Mutating an antibody Fv against an AlpA family regulator

The surface this antibody covers belongs to an AlpA family transcriptional regulator from Gammaproteobacteria. It spans parts of the helices, the neighbouring strands and their connecting loops, with basic side chains scattered among hydrophobic and polar ones.

The target sequence is: MQLIKLPEVLKMVPVGKTTWYGLINSKQAPAPIQLGARSVAWDKADIEAWILKRKAANDSDLEASKN

The starting Fv is: VH: QVQLPESGPRLVKPSETLSLTCSVSGESITTGPYFYTWIRQHPGKGLEWIGNINKLGTANYSPSLKTRLTISIDTSKNQFYLRLNSATAADTAVYYCARFQPTSDIDPDDDEEPVVWGQGTTVTVSS VL: DIVMTQSPLSLPVTPGEPASISCRSSQSLVDSDGDNYLDWYLQKPGQSPQLLIYLASERDSGVPDRFSGSGSGTYFTLKISRVEAEDVGVYYCMQSFSPIATFGQGTKVEIK

Modelled complex:
Amino acid sequence: MQLIKLPEVLKMVPVGKTTWYGLINSKQAPAPIQLGARSVAWDKADIEAWILKRKAANDSDLEASKN
Amino acid sequence: QVQLPESGPRLVKPSETLSLTCSVSGESITTGPYFYTWIRQHPGKGLEWIGNINKLGTANYSPSLKTRLTISIDTSKNQFYLRLNSATAADTAVYYCARFQPTSDIDPDDDEEPVVWGQGTTVTVSS
Amino acid sequence: DIVMTQSPLSLPVTPGEPASISCRSSQSLVDSDGDNYLDWYLQKPGQSPQLLIYLASERDSGVPDRFSGSGSGTYFTLKISRVEAEDVGVYYCMQSFSPIATFGQGTKVEIK
Repeated sequence: MQLIKLPEVLKMVPVGKTTWYGLINSKQAPAPIQLGARSVAWDKADIEAWILKRKAANDSDLEASKN
Repeated sequence: QVQLPESGPRLVKPSETLSLTCSVSGESITTGPYFYTWIRQHPGKGLEWIGNINKLGTANYSPSLKTRLTISIDTSKNQFYLRLNSATAADTAVYYCARFQPTSDIDPDDDEEPVVWGQGTTVTVSS
Repeated sequence: DIVMTQSPLSLPVTPGEPASISCRSSQSLVDSDGDNYLDWYLQKPGQSPQLLIYLASERDSGVPDRFSGSGSGTYFTLKISRVEAEDVGVYYCMQSFSPIATFGQGTKVEIK
């Protein structure tokens, strides 16, 4: 398991901080893990899986539009 | 502006439960992944970190208080709470609530305060 | 828990002169990215504490540049290049590396 902090998450998912936490609050993105009294991180694999899930949805939409 | 007024009884009898409320105003507790924190200061002494809680209800407690301490949160009321059982005179202190932003989230270019403190409330434990 | 030890505990200063406060932790506060989870706070007389420095060396917005933090691992320093009358109060370091945060004992800075 590799844990990554917000700056690295936002490099992988190039959205703003407010947008990212909005997605988390609406349960549309992975919630962070608490590490310390002022630190959170994400499992990198969860971020990768989330990206793949969105890619699959886009690919499905593209296949639908060809029909 | 985000504000964190503390409230609760100012006098507590020995052996009873010390209970405090922190009311968060100006922003929803569900915004961002903040650490909602209780800190106290005994008369003439330094700051003592008591514990924290996040919006999901995950709490951490100072080991010295852990056996008597409960911190809880109610996101629908935008409040979080301190309960300290079996109070003694040694629990007499000013109690602060505070909201801490994760340090990796701090952006010097935005207006968000990294730490917000309440004004503090004095609780006296006495017969 | 991580024990935080400040020195000195009392620091009388002359306005316009520099001041230096140290903070030592019983365990390293640096993570694998090189970030040190050490804050400095000032509590002015009759007020709630206020953040000065986070991540050992980063000034909070609005904090005058006469305040600077340095250090890594287990030893940290807060410096005031020229003390002003409004700088009096008690200074605290706090570690947030552990899920259980801890404060130093405080350093009382006062005008002599």

Every structure here is computed, and each change in binding comes from how a predictive model rates the interface, not from measurement. Numbering runs sequentially along each chain. Antibody residues are labelled VH or VL, and unlabelled residues are the target's. Each design is made from and compared with the template, the best design so far, which changes only when predicted binding improves.

We begin with isoleucine in place of VH Phe35, a CDR-H1 ring lying against the target's Gln34, Ala37, Arg38, Ser39 and Val40. Predicted affinity is about the same. Isoleucine keeps only Gln34 and Arg38, so the ring's broad coverage seems dispensable.

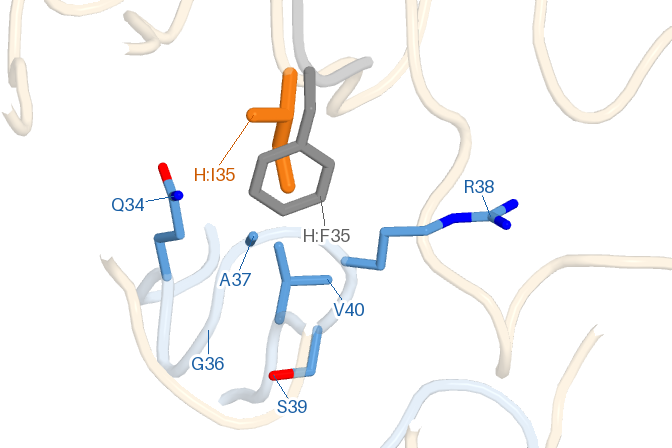
Isoleucine in place of VH Phe35 near Gln34 and Arg38, with the old side chain gray, the new one orange and target residues blue. In every panel, a dashed line is a polar contact in that particular model; some don't hold up in repeat predictions, and the text doesn't count them.

Threonine goes in place of VL Asp35, one of three CDR-L1 aspartates forming salt bridges with Lys5. Predicted binding hardly moves. Threonine only grazes the lysine, while VH Pro114 gains a backbone hydrogen bond to Arg38. The other two aspartates probably satisfy the lysine's charge.

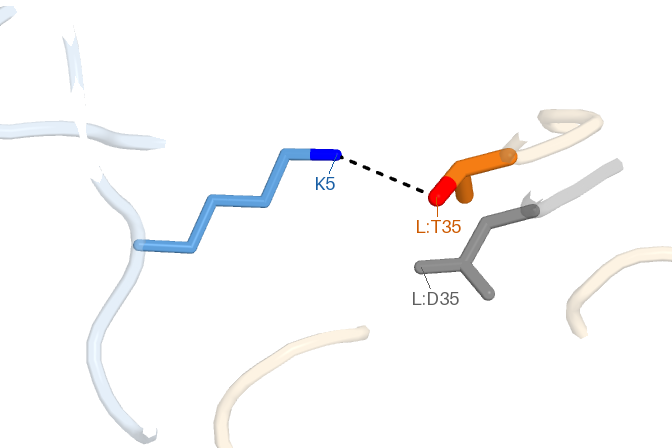
Threonine in place of VL Asp35, beside Lys5.

Another of those Lys5 partners changes with tyrosine in place of VL Asp33. This design is expected to bind about as well as the template. The tyrosine rests against Lys5 and hydrogen bonds to the backbone of Leu3, which may compensate for the missing salt bridge.

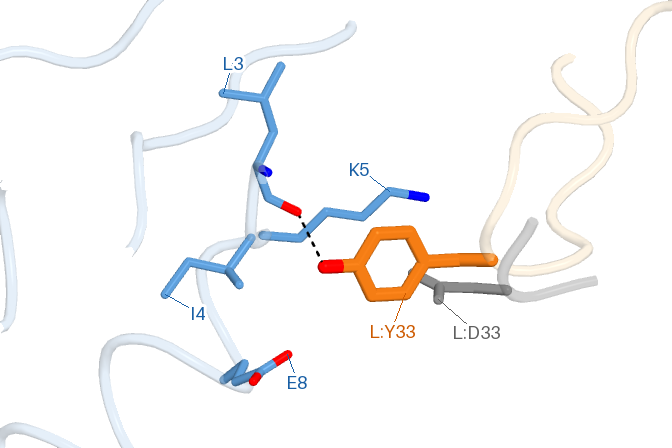
Tyrosine in place of VL Asp33, with Leu3 and Lys5.

The next design combines asparagine in place of VH Phe100, which packs against Arg38, with leucine in place of VL Pro99, which skims Leu35, Gly36 and Ala37. Predicted affinity stays level. The asparagine still contacts Arg38, and the leucine settles onto Gln34, Leu35 and Gly36. VH Asn52 and VH Pro114 add hydrogen bonds to Ala37 and Arg38. Either both mutations are tolerated or their effects cancel.

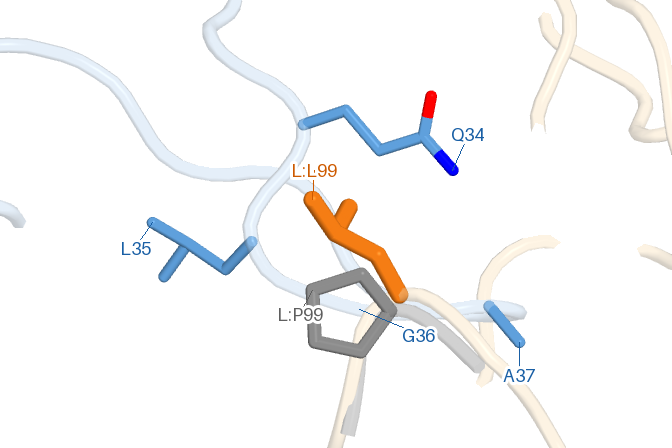
Leucine in place of VL Pro99, with Gln34, Leu35 and Gly36.

In CDR-H3 comes tyrosine in place of VH Gln101, which makes a backbone hydrogen bond to Arg38. Predicted binding is weaker. The complex cannot be placed with confidence, so the new contacts are unknown. A backbone bond could in principle survive the swap, and I suspect the bulky ring disturbs the loop that presents it.

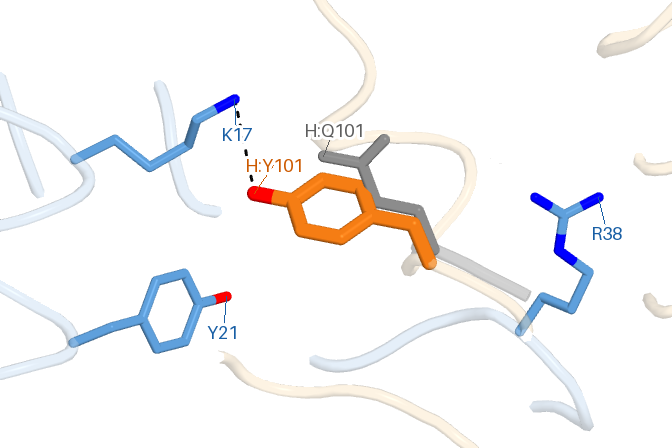
Tyrosine in place of VH Gln101, with Lys17, Tyr21 and Arg38.

Further along that loop, glycine in place of VH Asp105 is paired with arginine in place of VH Ile106. The aspartate touches Leu6 and Tyr21, hydrogen bonds to Tyr21 and makes a backbone hydrogen bond to Lys17, whereas the isoleucine just brushes Arg38. The result is expected to be a weaker binder, with no reliable binding geometry. Removing a well-connected side chain and adding positive charge near Arg38 could each be responsible.

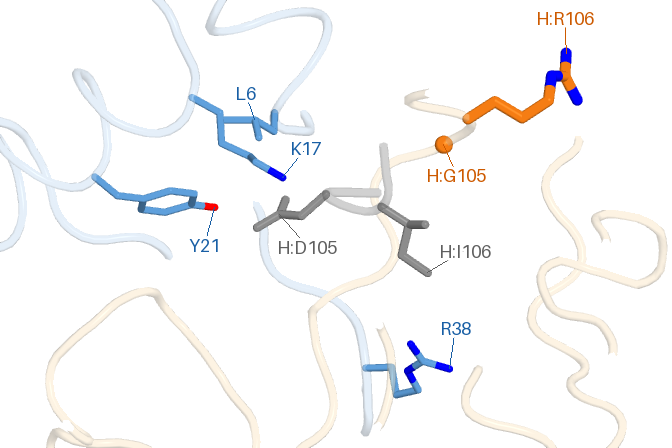
Glycine in place of VH Asp105 and arginine in place of VH Ile106, laid onto the template's pose, with Leu6, Lys17, Tyr21 and Arg38.

CDR-H2 receives serine in place of VH Asn60, which lies just within reach of Gln34. There is no real change in predicted affinity. Serine is equally marginal there, as one might expect at the rim of an interface.

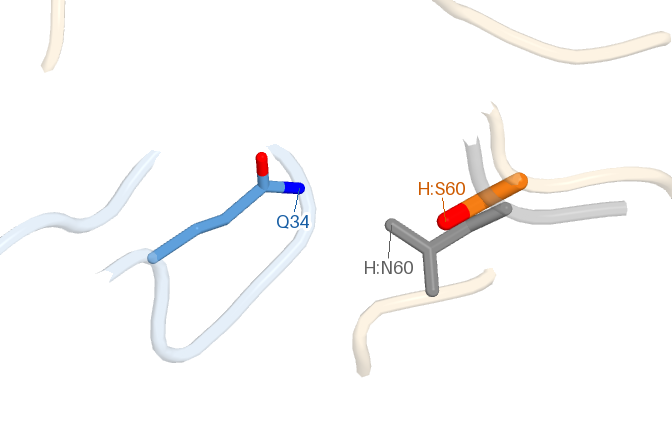
Serine in place of VH Asn60, near Gln34.

Valine in place of VH Phe35, the ring covering Gln34 and Ala37 through Val40, now accompanies glutamate in place of VH Asp110, a salt-bridge partner of Lys17. Predicted affinity is lower. Valine scarcely reaches Gln34 and Ala37, and the glutamate holds no steady target contact despite keeping the charge. The cost could come from the short side chain, the lost salt bridge or both.

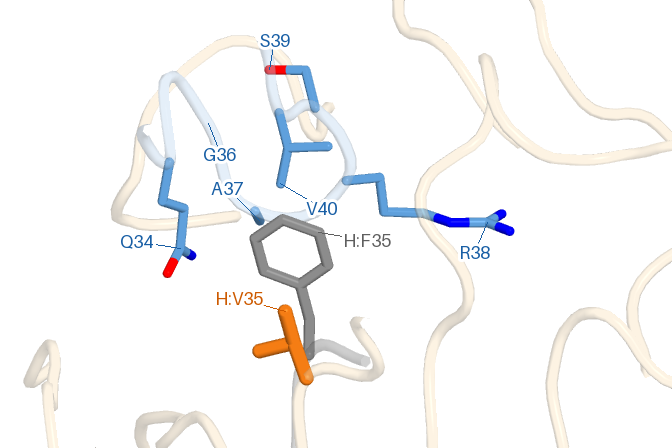
Valine in place of VH Phe35, with Gln34, Ala37 and Arg38.

Glutamine in place of VH Phe35 puts an amide where the ring meets that same stretch from Gln34 to Val40. Predicted binding is stronger, and this becomes the template. The glutamine hydrogen bonds to Gln34, and VH Pro114 gains its backbone bond to Arg38, although that also appeared in designs with unchanged predictions. Since isoleucine merely matched phenylalanine, a flexible polar side chain may suit this partly polar spot better than hydrophobic bulk.

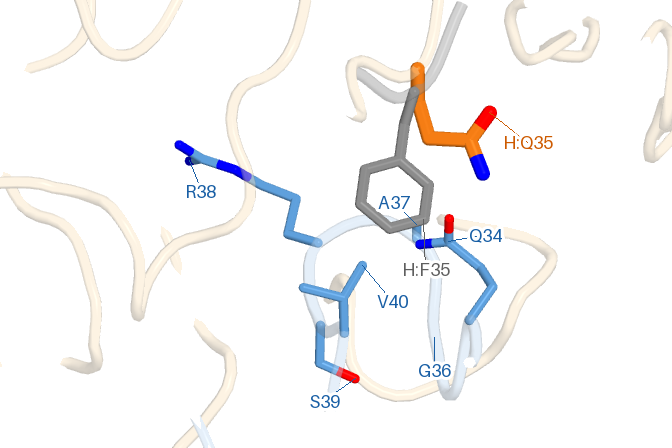
Glutamine in place of VH Phe35, with Gln34, Ala37 and Arg38.

Next is isoleucine in place of VH Lys55, which hydrogen bonds to Asn25 on a target helix. This is expected to be a weaker binder. Isoleucine makes only glancing contact with Asn25, and VH Gln35 trades its bond to Gln34 for packing on Ala37. A branched hydrocarbon is probably a poor neighbour for the asparagine's amide.

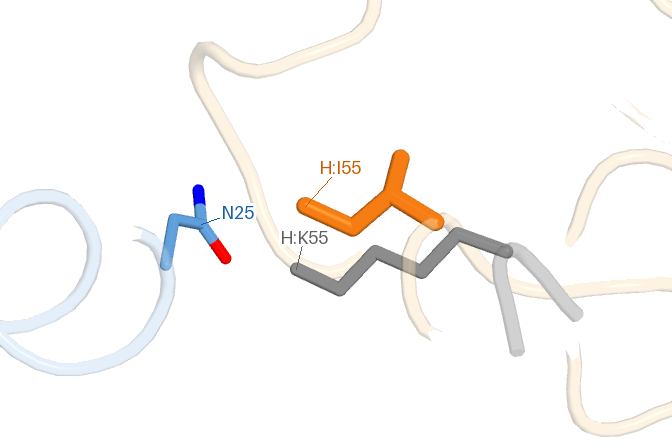
Isoleucine in place of VH Lys55, beside Asn25.

Leucine in place of VL Ile100 alters a CDR-L3 residue with no consistent target contact. Predicted binding is essentially unchanged. The leucine also stays clear of the target, so this conservative swap has little to act on.

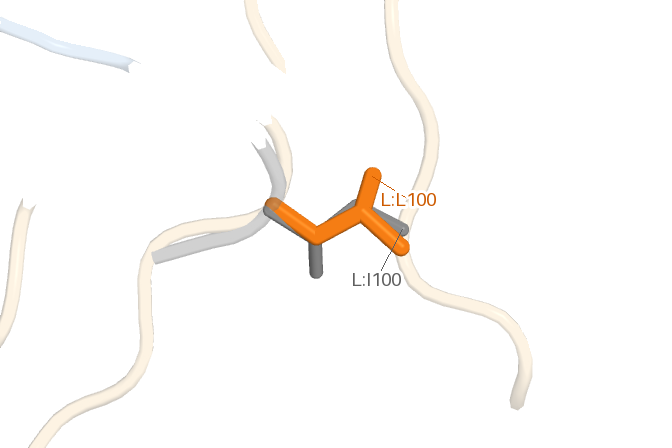
Leucine in place of VL Ile100, with no target residue close enough to be drawn.

Back in CDR-H1, we have phenylalanine in place of VH Pro33, which sits against Tyr21. Predicted affinity is higher, and the mutation joins VH Gln35 in the template. The ring touches Tyr21, Pro32 and Val40, spanning a hydrophobic patch between helix and strand. Asn25 loses its hydrogen bonds with VH Thr30, VH Thr31 and VH Lys55, though VH Thr30 now packs against it. The added nonpolar contact apparently outweighs those losses.

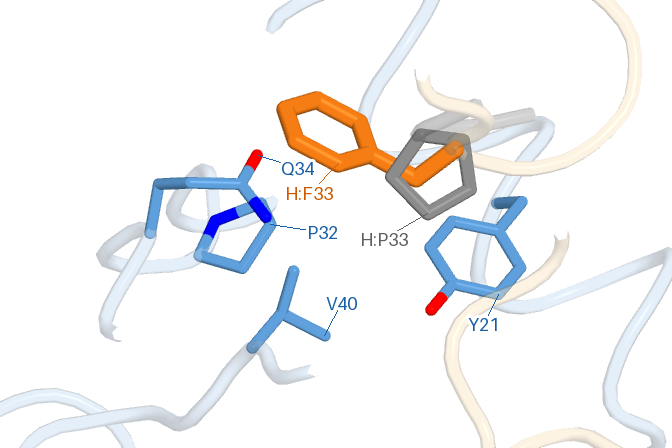
Phenylalanine in place of VH Pro33, with Tyr21, Pro32 and Val40.

CDR-L3 takes glycine in place of VL Ser98, which shares a backbone-to-backbone hydrogen bond with Ala37, and histidine in place of VL Ala101, which lightly touches Ala37. Predicted binding is far weaker, and the model finds no trustworthy arrangement of the complex. Glycine might loosen the loop, or histidine might crowd the target's turn, but this design cannot separate the two.

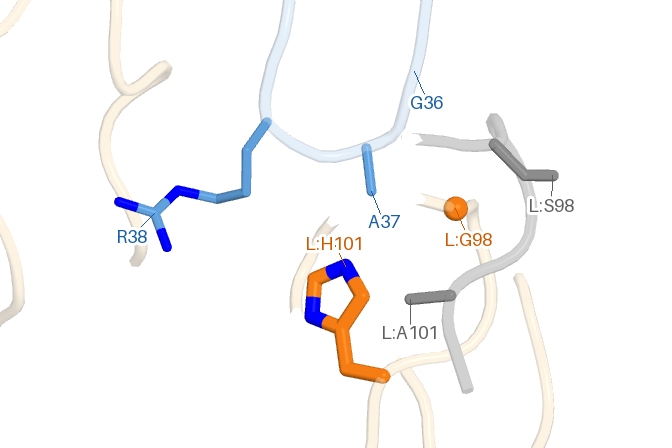
Histidine in place of VL Ala101 and glycine in place of VL Ser98, with Gly36, Ala37 and Arg38.

Leucine in place of VH Gly32, which hardly reaches Tyr21, comes together with glutamine in place of VL Tyr37, which hydrogen bonds to Lys5 and leans on Ser39. The design is expected to be a stronger binder, and both mutations enter the template. Leucine lies along the helix against Lys17, Thr18 and Tyr21. VH Thr30 and VH Lys55 recover their hydrogen bonds to Asn25, and VH Lys55 adds one to the Tyr21 backbone. Meanwhile the glutamine only brushes Lys5, Arg38 and Ser39, and VL Asp35 loses its salt bridge. Better coverage of the helix is a plausible explanation, but neither mutation is tested alone.

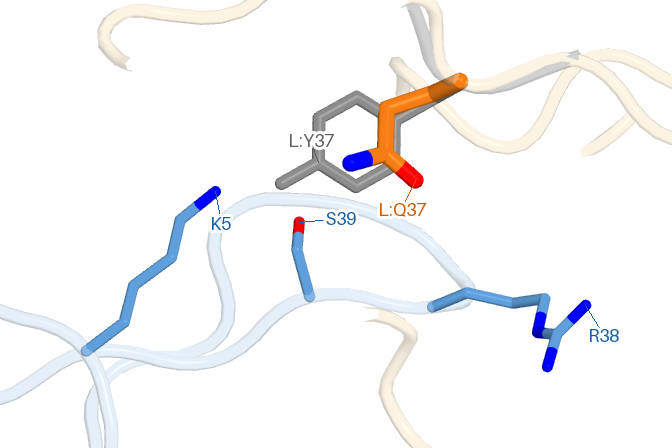
Glutamine in place of VL Tyr37, with Lys5, Arg38 and Ser39.

Histidine in place of VH Asn60 revisits the faint contact with Gln34. Predicted affinity holds steady. The imidazole does pack against Gln34, but with serine also neutral, this position seems to contribute little.

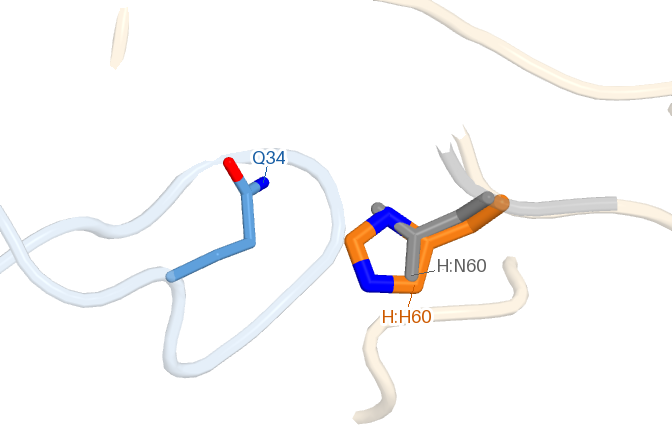
Histidine in place of VH Asn60, beside Gln34.

Methionine in place of VH Thr103 changes a residue that packs against Arg38 and hydrogen bonds to its backbone through both main chain and side chain. Predicted binding is weaker. Methionine keeps the packing and the main-chain bond but has no hydroxyl for the other. VH Leu56 also leaves Ile24 and VL Pro99 leaves Leu35, while VH Asn54 gains a bond to Gln34. The hydroxyl likely helps hold the two loops in register.

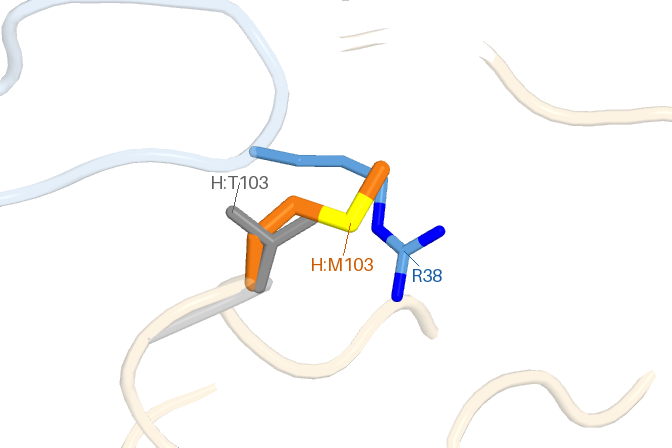
Methionine in place of VH Thr103, against Arg38.

Valine in place of VH Pro102, which rests on Val40, is combined with glutamate in place of VL Asp33, which packs against Lys5 and forms a salt bridge with it. Predicted affinity falls. Valine touches both Arg38 and Val40, the glutamate keeps the packing without the salt bridge, and VH Gln35 shifts from Ala37 to a hydrogen bond with Gln34. Tyrosine was tolerated at VL position 33 in an earlier template, so I lean toward lost proline rigidity as the cause, without being able to isolate it.

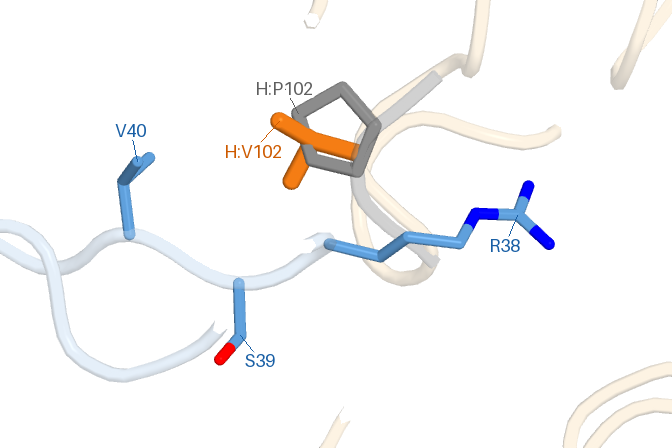
Valine in place of VH Pro102, with Arg38, Ser39 and Val40.

Aspartate goes in place of VL Ser96, which packs against Ala37 and Arg38 and pairs its backbone with that of Ala37. This design is expected to be a much weaker binder. The aspartate keeps those contacts and even adds a salt bridge to Arg38, though VH Thr103 loses its side-chain bond to that residue and VL Pro99 leaves Gly36. The contacts do not readily explain so large a drop. Possibly a second carboxylate is costly to bury where VL Asp39 already pairs with the arginine.

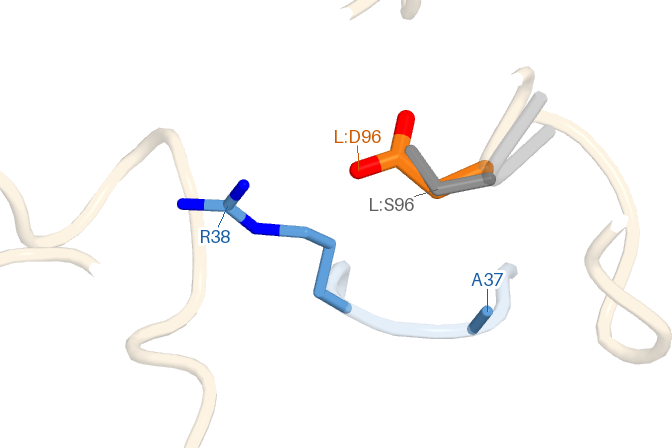
Aspartate in place of VL Ser96, with Ala37 and Arg38.

The best design overall carries VH Leu32, VH Phe33, VH Gln35 and VL Gln37. Its predicted binding is far stronger than that of the starting Fv, and its interface is modelled with confidence.

Its sequence is: VH: QVQLPESGPRLVKPSETLSLTCSVSGESITTLFYQYTWIRQHPGKGLEWIGNINKLGTANYSPSLKTRLTISIDTSKNQFYLRLNSATAADTAVYYCARFQPTSDIDPDDDEEPVVWGQGTTVTVSS VL: DIVMTQSPLSLPVTPGEPASISCRSSQSLVDSDGDNQLDWYLQKPGQSPQLLIYLASERDSGVPDRFSGSGSGTYFTLKISRVEAEDVGVYYCMQSFSPIATFGQGTKVEIK

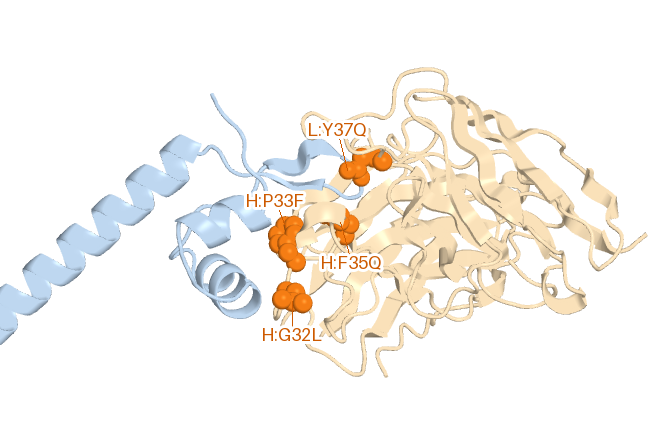
The whole final complex, with the target pale blue, the Fv pale orange and side chains that differ from the start as orange spheres.

The predictions favor a binder that holds the target's Ala37 and Arg38 loop through backbone hydrogen bonds from VH Gln101, VH Thr103, VL Ser96 and VL Ser98, with VL Asp39 meeting the arginine's charge. Here they prefer the hydroxyl side chains at VH 103 and VL 96, and they disfavor a bulky ring at VH 101 or another acid at VL 96. VH Pro102, VH Asp105 and the CDR-L3 turn are also best left alone, although that evidence comes from paired mutations.

Around Tyr21, Pro32 and Val40, the predictions favor hydrophobic coverage: an aromatic ring at VH 33 and, less certainly, leucine at VH 32. They prefer polar side chains at the borders, with glutamine at VH 35 near Gln34 and Ala37, and lysine over isoleucine at VH 55 facing Asn25. Lys17 is met by VH Asp110 and VH Glu112, and Lys5 by the CDR-L1 aspartates, of which one can be spared. Neither design that lengthened an aspartate to glutamate kept its salt bridge, and extra contact at VH 60 brings no predicted gain.